Two helices against a helical face: designing a minibinder for a cyclic nucleotide-binding domain

The surface covered here is largely helical, rich in leucine and alanine, with a few aromatic and charged side chains set among them. It belongs to a cyclic nucleotide-binding domain-containing protein from Geobacteraceae, and the binder is a 69-residue minibinder that lays two helices across it. Everything below is computed, the structures and the outcomes alike: a model judged each interface, and nothing was measured in the lab.

Target sequence: MEYLRERLERTGLQRIEMSLQEKTAVLEKSKLGSGMGWQELQTVAGFCAAYVAQPGVTICRQGELSDFLCLISKGRVAIVKEDLHHTVKEIASVGPGQTVGEMALIDGEPRSASVVVQTGVTLLVLSDASFERMAEEAPRLWGKILLRLAQTLSKRLRQTSGILAEYLAES
Starting design: MSDEEFLEEQKRKLKKILERFRKVEEYLEELGGGDEEARRFMLEPLQRAMKNTAAAIRLIERRLREGDR

In the starting design's predicted complex, helix 1 of the binder runs along a series of target residues. Phe6 lies against the target's Arg140 and Lys144, Leu7 against Pro139 and Trp142, Gln10 against Gly143, and Leu14 against Leu147. Further along, Phe21 meets Ser154, Leu157 and Leu168, while Tyr27 meets Ile163 and Tyr167. Helix 2 adds Ala49 on the target's Leu153, Asn52 near Met103 and Asp107, and Leu59 and Ile60 on Trp142 and Leu146. Polar contacts join in: binder Lys51 forms a salt bridge with Glu109, and Arg63 hydrogen-bonds to the backbone of Ala135. Each variant below is compared with the reference, meaning the best design so far, which at first is this one.

The first variant carries Ala49Tyr, in helix 2. Its predicted affinity is lower than the reference's, so Ala49 stays. Alanine rests on the target's Leu153; tyrosine keeps that contact and adds Leu157, which binder Leu46 now touches too. More contact does not bring a better prediction, perhaps because a large aromatic ring is too bulky for this spot.

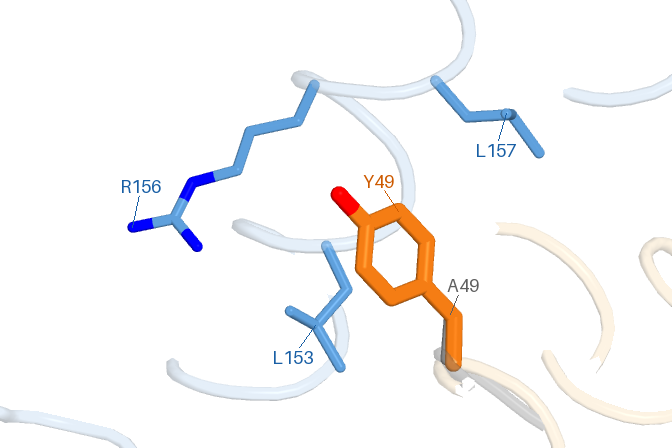
Close-up of Ala49Tyr, with the old side chain in gray, the new one in orange, and target residues Leu153, Arg156 and Leu157 in blue. These views use one predicted model apiece and draw its polar contacts as dashes; a bond that most other predictions lack is treated as absent in the text.

Next come four substitutions together: Leu7Ala/Tyr27Gln/Leu28Ile/Leu59Phe. This variant is a much poorer predicted binder, and the reference stands. In the reference, Leu7 packs against the target's Pro139 and Trp142, Tyr27 against Ile163 and Tyr167, and Leu59 against Trp142 and Leu146, while Leu28 only grazes Leu164. The model finds no reliable placement for the variant, so its new contacts cannot be read. Less greasy surface at positions 7 and 27 may contribute, but the four changes cannot be separated.

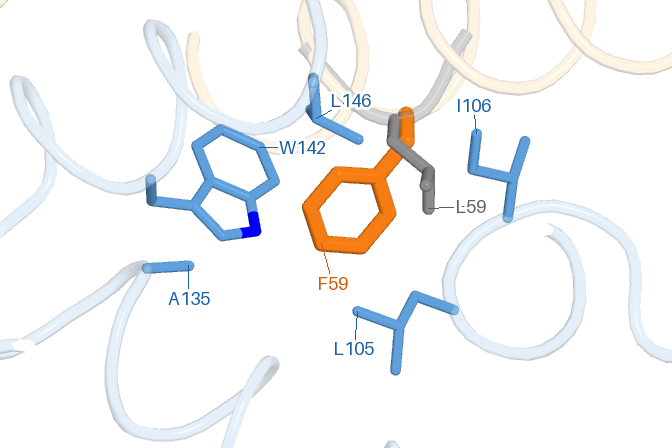
Leu59Phe, with the variant laid onto the earlier design's pose, beside target residues Leu105, Ile106, Ala135, Trp142 and Leu146.

Gln10Ala changes a single residue in helix 1. Predicted binding is sharply reduced, and Gln10 is kept. The glutamine packs against the target's Gly143, whereas the alanine makes only light contact with Gly143 and Leu147. Elsewhere, binder Arg20 picks up a salt bridge with Glu170, which evidently does not compensate in the prediction. The likely reason is that alanine is too short to fill the space glutamine occupied.

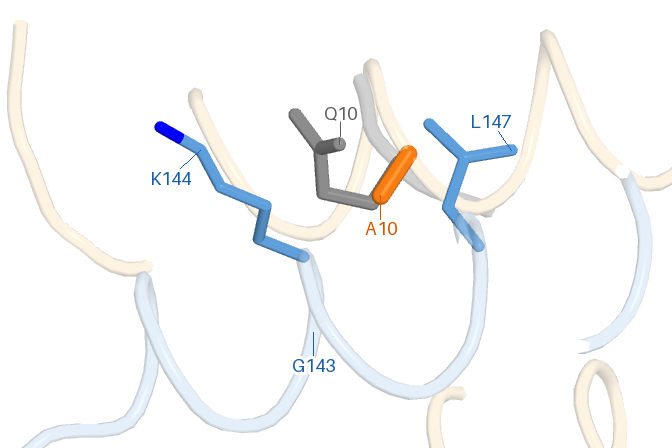
Close-up of Gln10Ala beside target residues Gly143, Lys144 and Leu147.

Lys23Gly is also in helix 1. This substitution is predicted to boost binding, so Gly23 is carried forward into a new reference. The contacts say little about why: Lys23 has no steady partner on the target, and Gly23 barely reaches Tyr167. Glycine usually loosens a helix, which makes the gain harder still to explain from the interface.

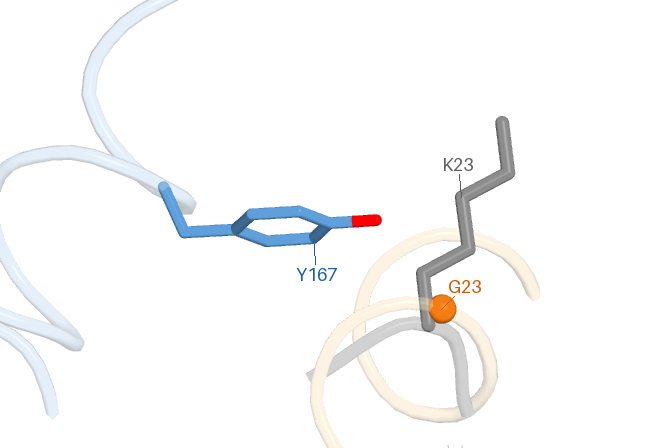
Close-up of Lys23Gly beside target residue Tyr167.

Glu66Lys reverses a charge near the end of helix 2. Predicted binding is about unchanged, and the reference keeps Glu66. That glutamate sits near the target's Glu136, two negative charges close together; the lysine brings an opposite charge but makes only slight contact. Relieving the repulsion seems to matter little here, perhaps because the new contact is so light.

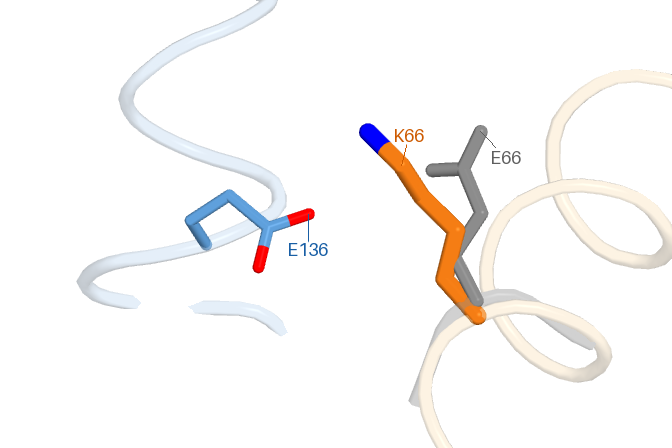
Close-up of Glu66Lys beside target residue Glu136.

Leu14Val trims a helix 1 side chain that lies on the target's Leu147. The variant is a poorer predicted binder, and Leu14 remains. Valine still touches Leu147, but binder Ala56, over on helix 2, exchanges its contact with Leu146 for one with Ile106. Valine is the smaller side chain, so it probably covers less of this greasy patch.

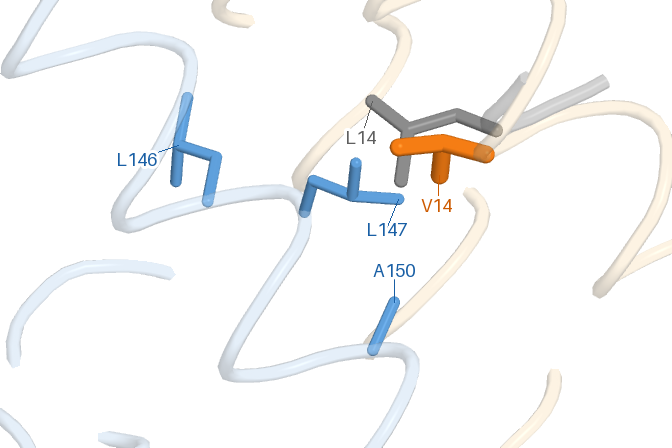
Close-up of Leu14Val beside target residues Leu146, Leu147 and Ala150.

Arg63Gln is a substitution in helix 2. It lowers predicted affinity by a wide margin, and Arg63 stays. In the current reference, the arginine hydrogen-bonds to the backbone of the target's Ala135, packs on Ala135, Pro139 and Trp142, and forms a salt bridge with Glu136. Glutamine keeps the hydrogen bond and the packing on Ala135 and Trp142, but loses Pro139 and the salt bridge. The missing positive charge is a plausible cause.

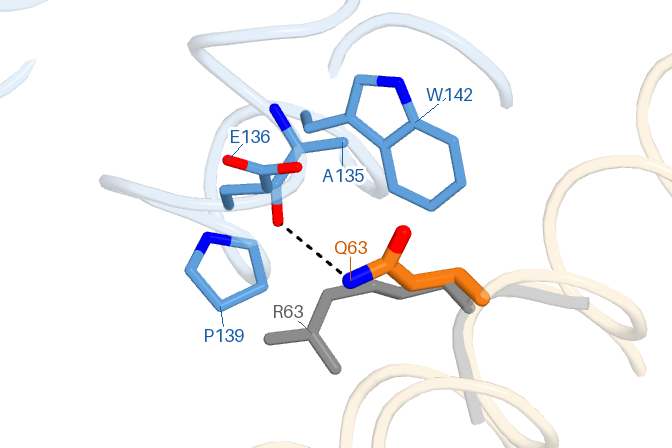
Close-up of Arg63Gln beside target residues Ala135, Glu136, Pro139 and Trp142.

Another combination follows: Phe6Tyr/Gln10Lys/Met42Glu/Leu46Val. Predicted binding is far weaker than the reference's, and none of the four is kept. Tyr6 still packs on the target's Arg140, Lys10 touches Gly143 and Leu147, and Val46 rests on Leu157. Glu42, however, has no steady contact where Met42 had packed on Ile163, and binder Arg63 loses its salt bridge with Glu136. A charged side chain may suit the spot beside Ile163 badly, though the variant does not isolate that effect.

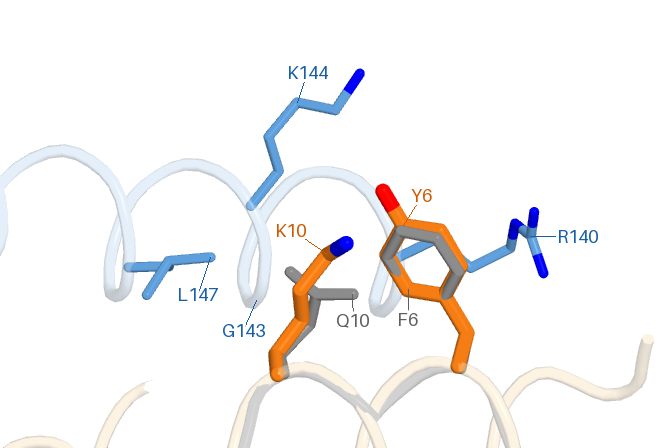
Close-up of Phe6Tyr and Gln10Lys beside target residues Arg140, Gly143, Lys144 and Leu147.

Arg63Lys returns to helix 2 with a different replacement. Its predicted affinity is about the same as the reference's, so the arginine remains by default. Lysine keeps the hydrogen bond to the backbone of the target's Ala135, the salt bridge with Glu136 and the packing on Trp142, giving up only the packing on Ala135 and Pro139. Set beside the glutamine variant, this suggests that positive charge is what counts near Glu136.

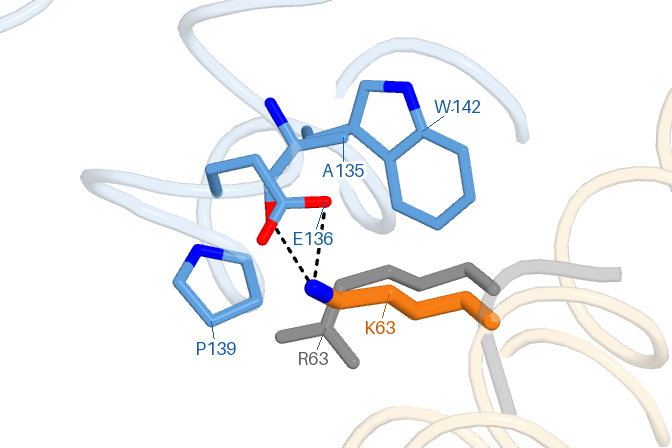
Close-up of Arg63Lys beside target residues Ala135, Glu136, Pro139 and Trp142.

Arg63Met puts an uncharged, greasy side chain at the same position. This is a much poorer predicted binder, and Arg63 stays again. The model gives no trustworthy placement, so methionine's contacts are unknown. The result still fits the idea that a positive charge is favored here, since methionine has length but no charge to offer Glu136.

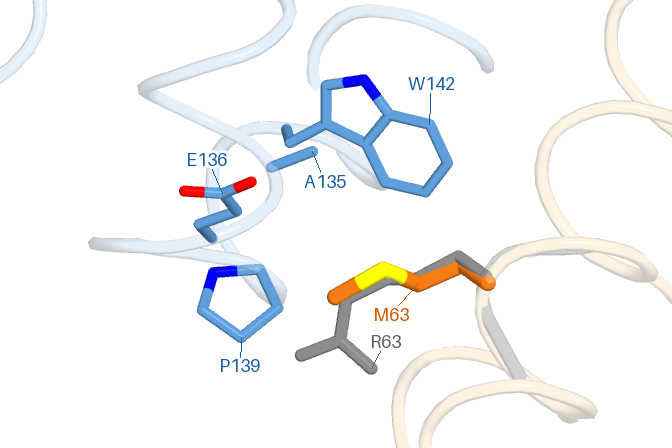
Close-up of Arg63Met beside target residues Ala135, Glu136, Pro139 and Trp142.

Gln10Asp/Phe21Thr/Met42Leu/Leu46Trp spans both helices. Predicted binding falls steeply, and the reference is unaltered. Asp10 still packs on the target's Gly143, and Trp46 gains Leu157 and Arg158. Thr21, though, has no steady contact, where Phe21 had packed on Ser154, Leu157 and Leu168; Leu42 also has none. Losing the large aromatic ring at position 21 is a reasonable suspect, but with four changes at once it stays a suspect.

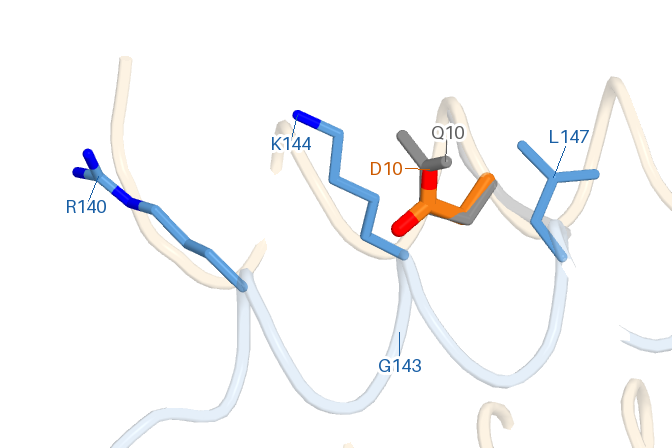
Close-up of Gln10Asp beside target residues Arg140, Gly143, Lys144 and Leu147.

Ala49Val tries a smaller enlargement than tyrosine at position 49. Predicted affinity is again lower, and the alanine is retained. Valine touches the target's Leu153 and Leu157, and binder Asn52 gains a hydrogen bond to Asp107. Against that, Ile17 loses Ala150 and Arg63 loses its salt bridge with Glu136. Two larger side chains now fare worse than alanine, which suggests that small size suits this site.

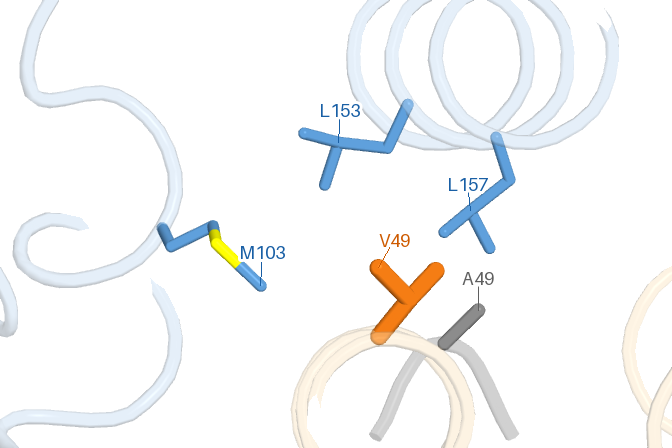
Close-up of Ala49Val beside target residues Met103, Leu153 and Leu157.

Pro45Tyr lies one turn earlier in helix 2. Predicted binding is essentially unchanged, and the reference keeps Pro45. Both side chains pack on the target's Leu157. Around them, binder Phe21 gains Leu153, Leu28 gains Leu164 and Arg48 gains Met103, while Met42 loses Ile163 and Arg63 loses its salt bridge with Glu136. These gains and losses may roughly cancel, and the position appears to tolerate a larger side chain.

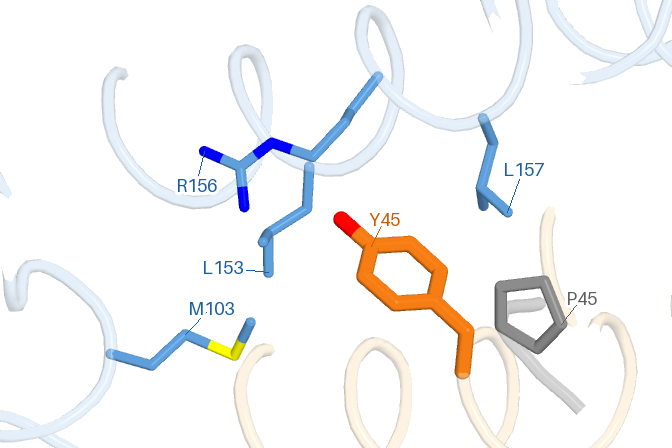
Close-up of Pro45Tyr beside target residues Met103, Leu153, Arg156 and Leu157.

Arg20Asn shortens a polar residue in helix 1 and removes its charge. The variant is a poorer predicted binder, so Arg20 holds its place. The arginine hydrogen-bonds to the backbone of the target's Glu170 and to Ser171, and also packs on Ser171. Asparagine makes no steady contact, probably because it is too short to reach them.

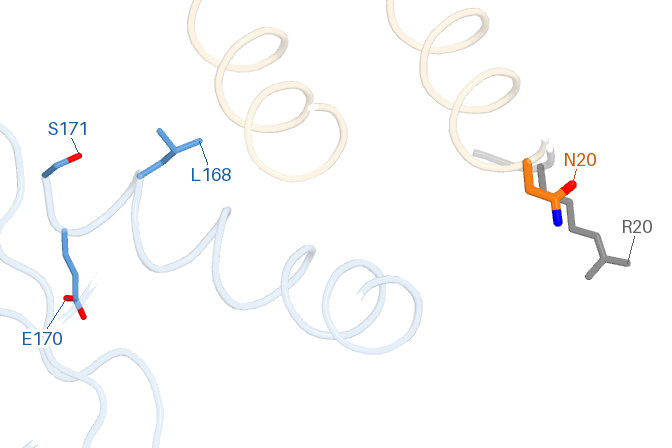
Close-up of Arg20Asn beside target residues Leu168, Glu170 and Ser171.

Asp3Trp/Leu14Ile/Phe41Asn/Arg63Tyr is another four-way change. It is predicted to diminish binding severely, and all four reference residues are retained. Asp3 packs on the target's Pro139 and Arg140, Leu14 on Leu147, and Arg63 makes its contacts around Glu136; Phe41 has no steady contact. No dependable placement emerges for the variant. Tyr63 lacks the positive charge, in line with the single changes at that position, but its share of the loss is unknown.

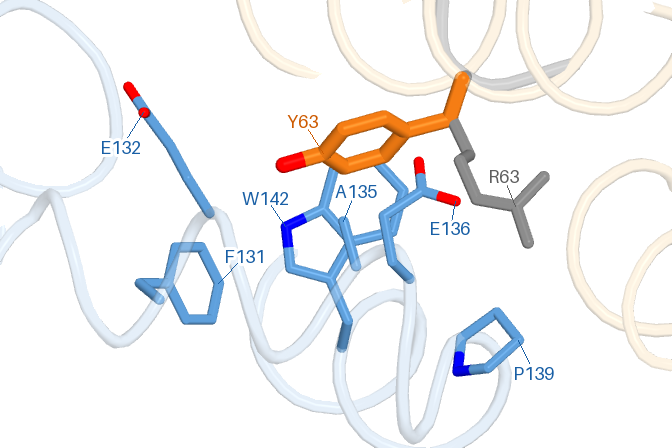
Arg63Tyr, with the variant laid onto the earlier design's pose, beside target residues Phe131, Glu132, Ala135, Glu136, Pro139 and Trp142.

Arg20Phe places an aromatic ring where asparagine was tried. Predicted affinity is lower, and Arg20 is kept. Phenylalanine packs on the target's Arg158, Leu164, Tyr167 and Leu168, but the hydrogen bonds to Glu170 and Ser171 disappear. Binder Phe21 and Val24 also lose their contacts with Leu168. Greasy contact does not seem to replace what the polar arginine provides.

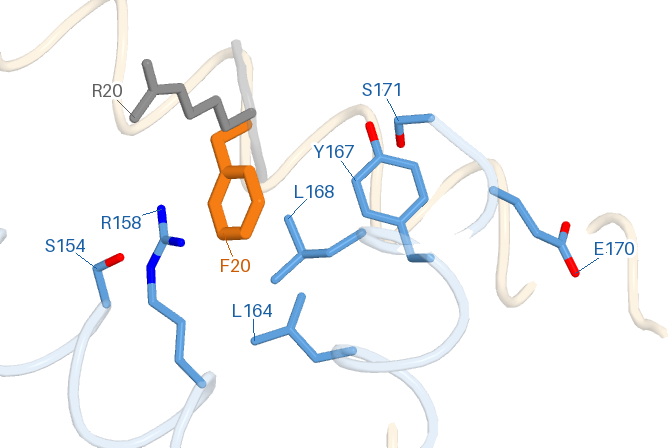
Close-up of Arg20Phe beside target residues Ser154, Arg158, Leu164, Tyr167, Leu168, Glu170 and Ser171.

Met42Leu/Pro45Met/Asn52Thr/Ile60Leu makes four changes along helix 2. Predicted binding is improved, and all four are carried forward with Gly23 as the new reference. Leu42 packs on the target's Thr160 and Ser161 instead of Ile163. Met45 keeps Leu157 and adds Thr160. Thr52 touches Met103, Ile106 and Leu153 and hydrogen-bonds to Asp107, while Leu60 keeps Trp142 and Leu146. Binder Arg48 also gains a salt bridge with Asp107. Threonine, both polar and greasy, plausibly suits its mixed surroundings, but the gain belongs to the set.

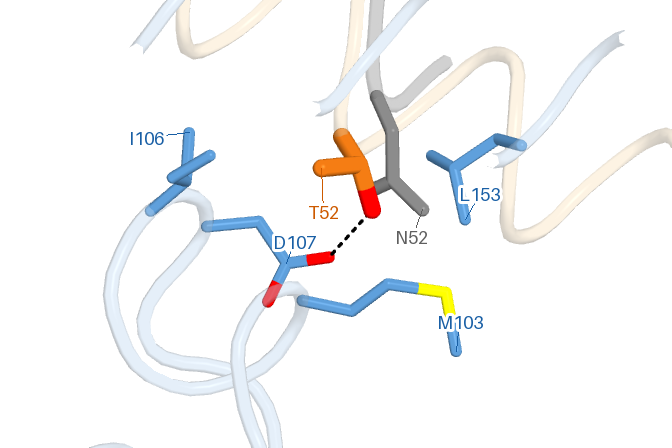
Close-up of Asn52Thr beside target residues Met103, Ile106, Asp107 and Leu153.

Ser2Asn/Phe6Leu/Arg20Lys/Leu28Lys changes helix 1 and the loop before it. This is a far poorer predicted binder, and the reference stays as it was. The binder is placed differently on the target: Lys20 now hydrogen-bonds to the backbone of Leu105 and packs on Trp142 and Leu146, while Asn2, Leu6 and Lys28 have no steady contacts. Because the whole pose moves, the contacts cannot show which substitution is responsible.

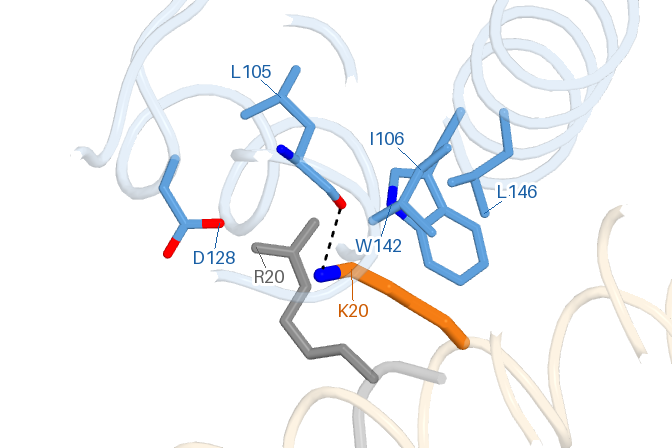
Arg20Lys, with the old binder laid onto the new pose, beside target residues Leu105, Ile106, Asp128, Trp142 and Leu146.

Phe6His/Leu42Phe/Lys51Met/Arg63Glu mixes changes in both helices. Predicted affinity drops heavily, and none is adopted. His6 keeps the target's Arg140 but loses Lys144. Phe42 still packs on Thr160 and Ser161. Met51 remains against Glu109 without the salt bridge, and Glu63 keeps only Trp142, losing the hydrogen bond to the backbone of Ala135. A negative charge near Glu136 is likely unfavorable, although the other changes may share the blame.

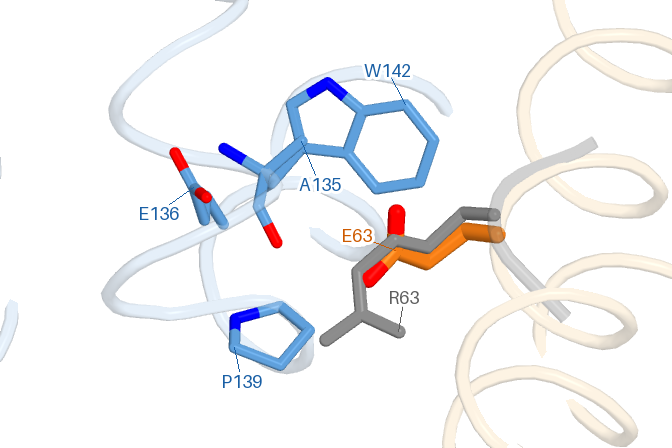
Close-up of Arg63Glu beside target residues Ala135, Glu136, Pro139 and Trp142.

The best design overall is therefore the one carrying Lys23Gly/Met42Leu/Pro45Met/Asn52Thr/Ile60Leu, and its predicted affinity is much higher than the starting design's.

Final design: MSDEEFLEEQKRKLKKILERFRGVEEYLEELGGGDEEARRFLLEMLQRAMKTTAAAIRLLERRLREGDR

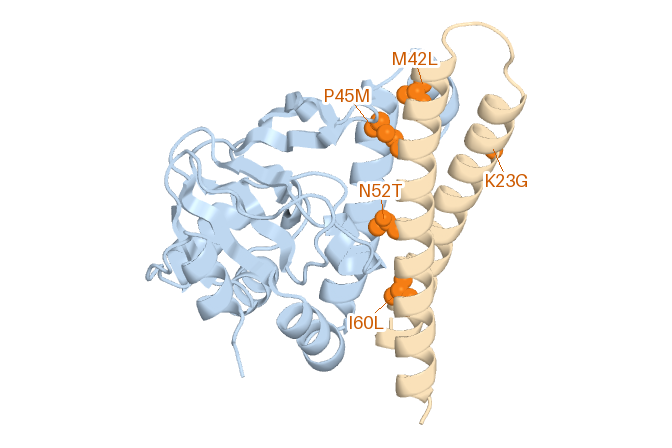
The whole final complex, with the target in pale blue, the binder in pale orange, and the side chains that differ from the start as orange spheres.

What does this target want from a binder? The predictions most clearly favor a positive charge at position 63, near the target's Glu136 and Trp142. Arginine and lysine are about equal there, glutamine and methionine do much worse, and the combinations with tyrosine or glutamate also fail to improve. The salt bridge itself is not the whole story, since it is absent from the final design's predicted contacts.

Position 10 favors glutamine over alanine beside Gly143; lysine and aspartate appear only in poorly ranked combinations. Position 20 favors arginine, whose polar reach toward Glu170 neither asparagine nor phenylalanine replaces. On the greasy stretch, leucine at 14 is preferred to valine against Leu147, and alanine at 49 to valine or tyrosine against Leu153, so filling more space is not always a gain. Phe21 makes broad contact with Ser154, Leu157 and Leu168 and looks worth keeping, though its loss was tested only in company.

On helix 2, leucine at 42, methionine at 45, threonine at 52 and leucine at 60 work as a set near Thr160, Leu157, Asp107 and Trp142, with no individual credit established. Glycine at 23 is favored for reasons the contacts do not reveal. The predictions advise against removing the positive charge at 63, shortening the side chains at 10, 14 or 20, and enlarging the one at 49.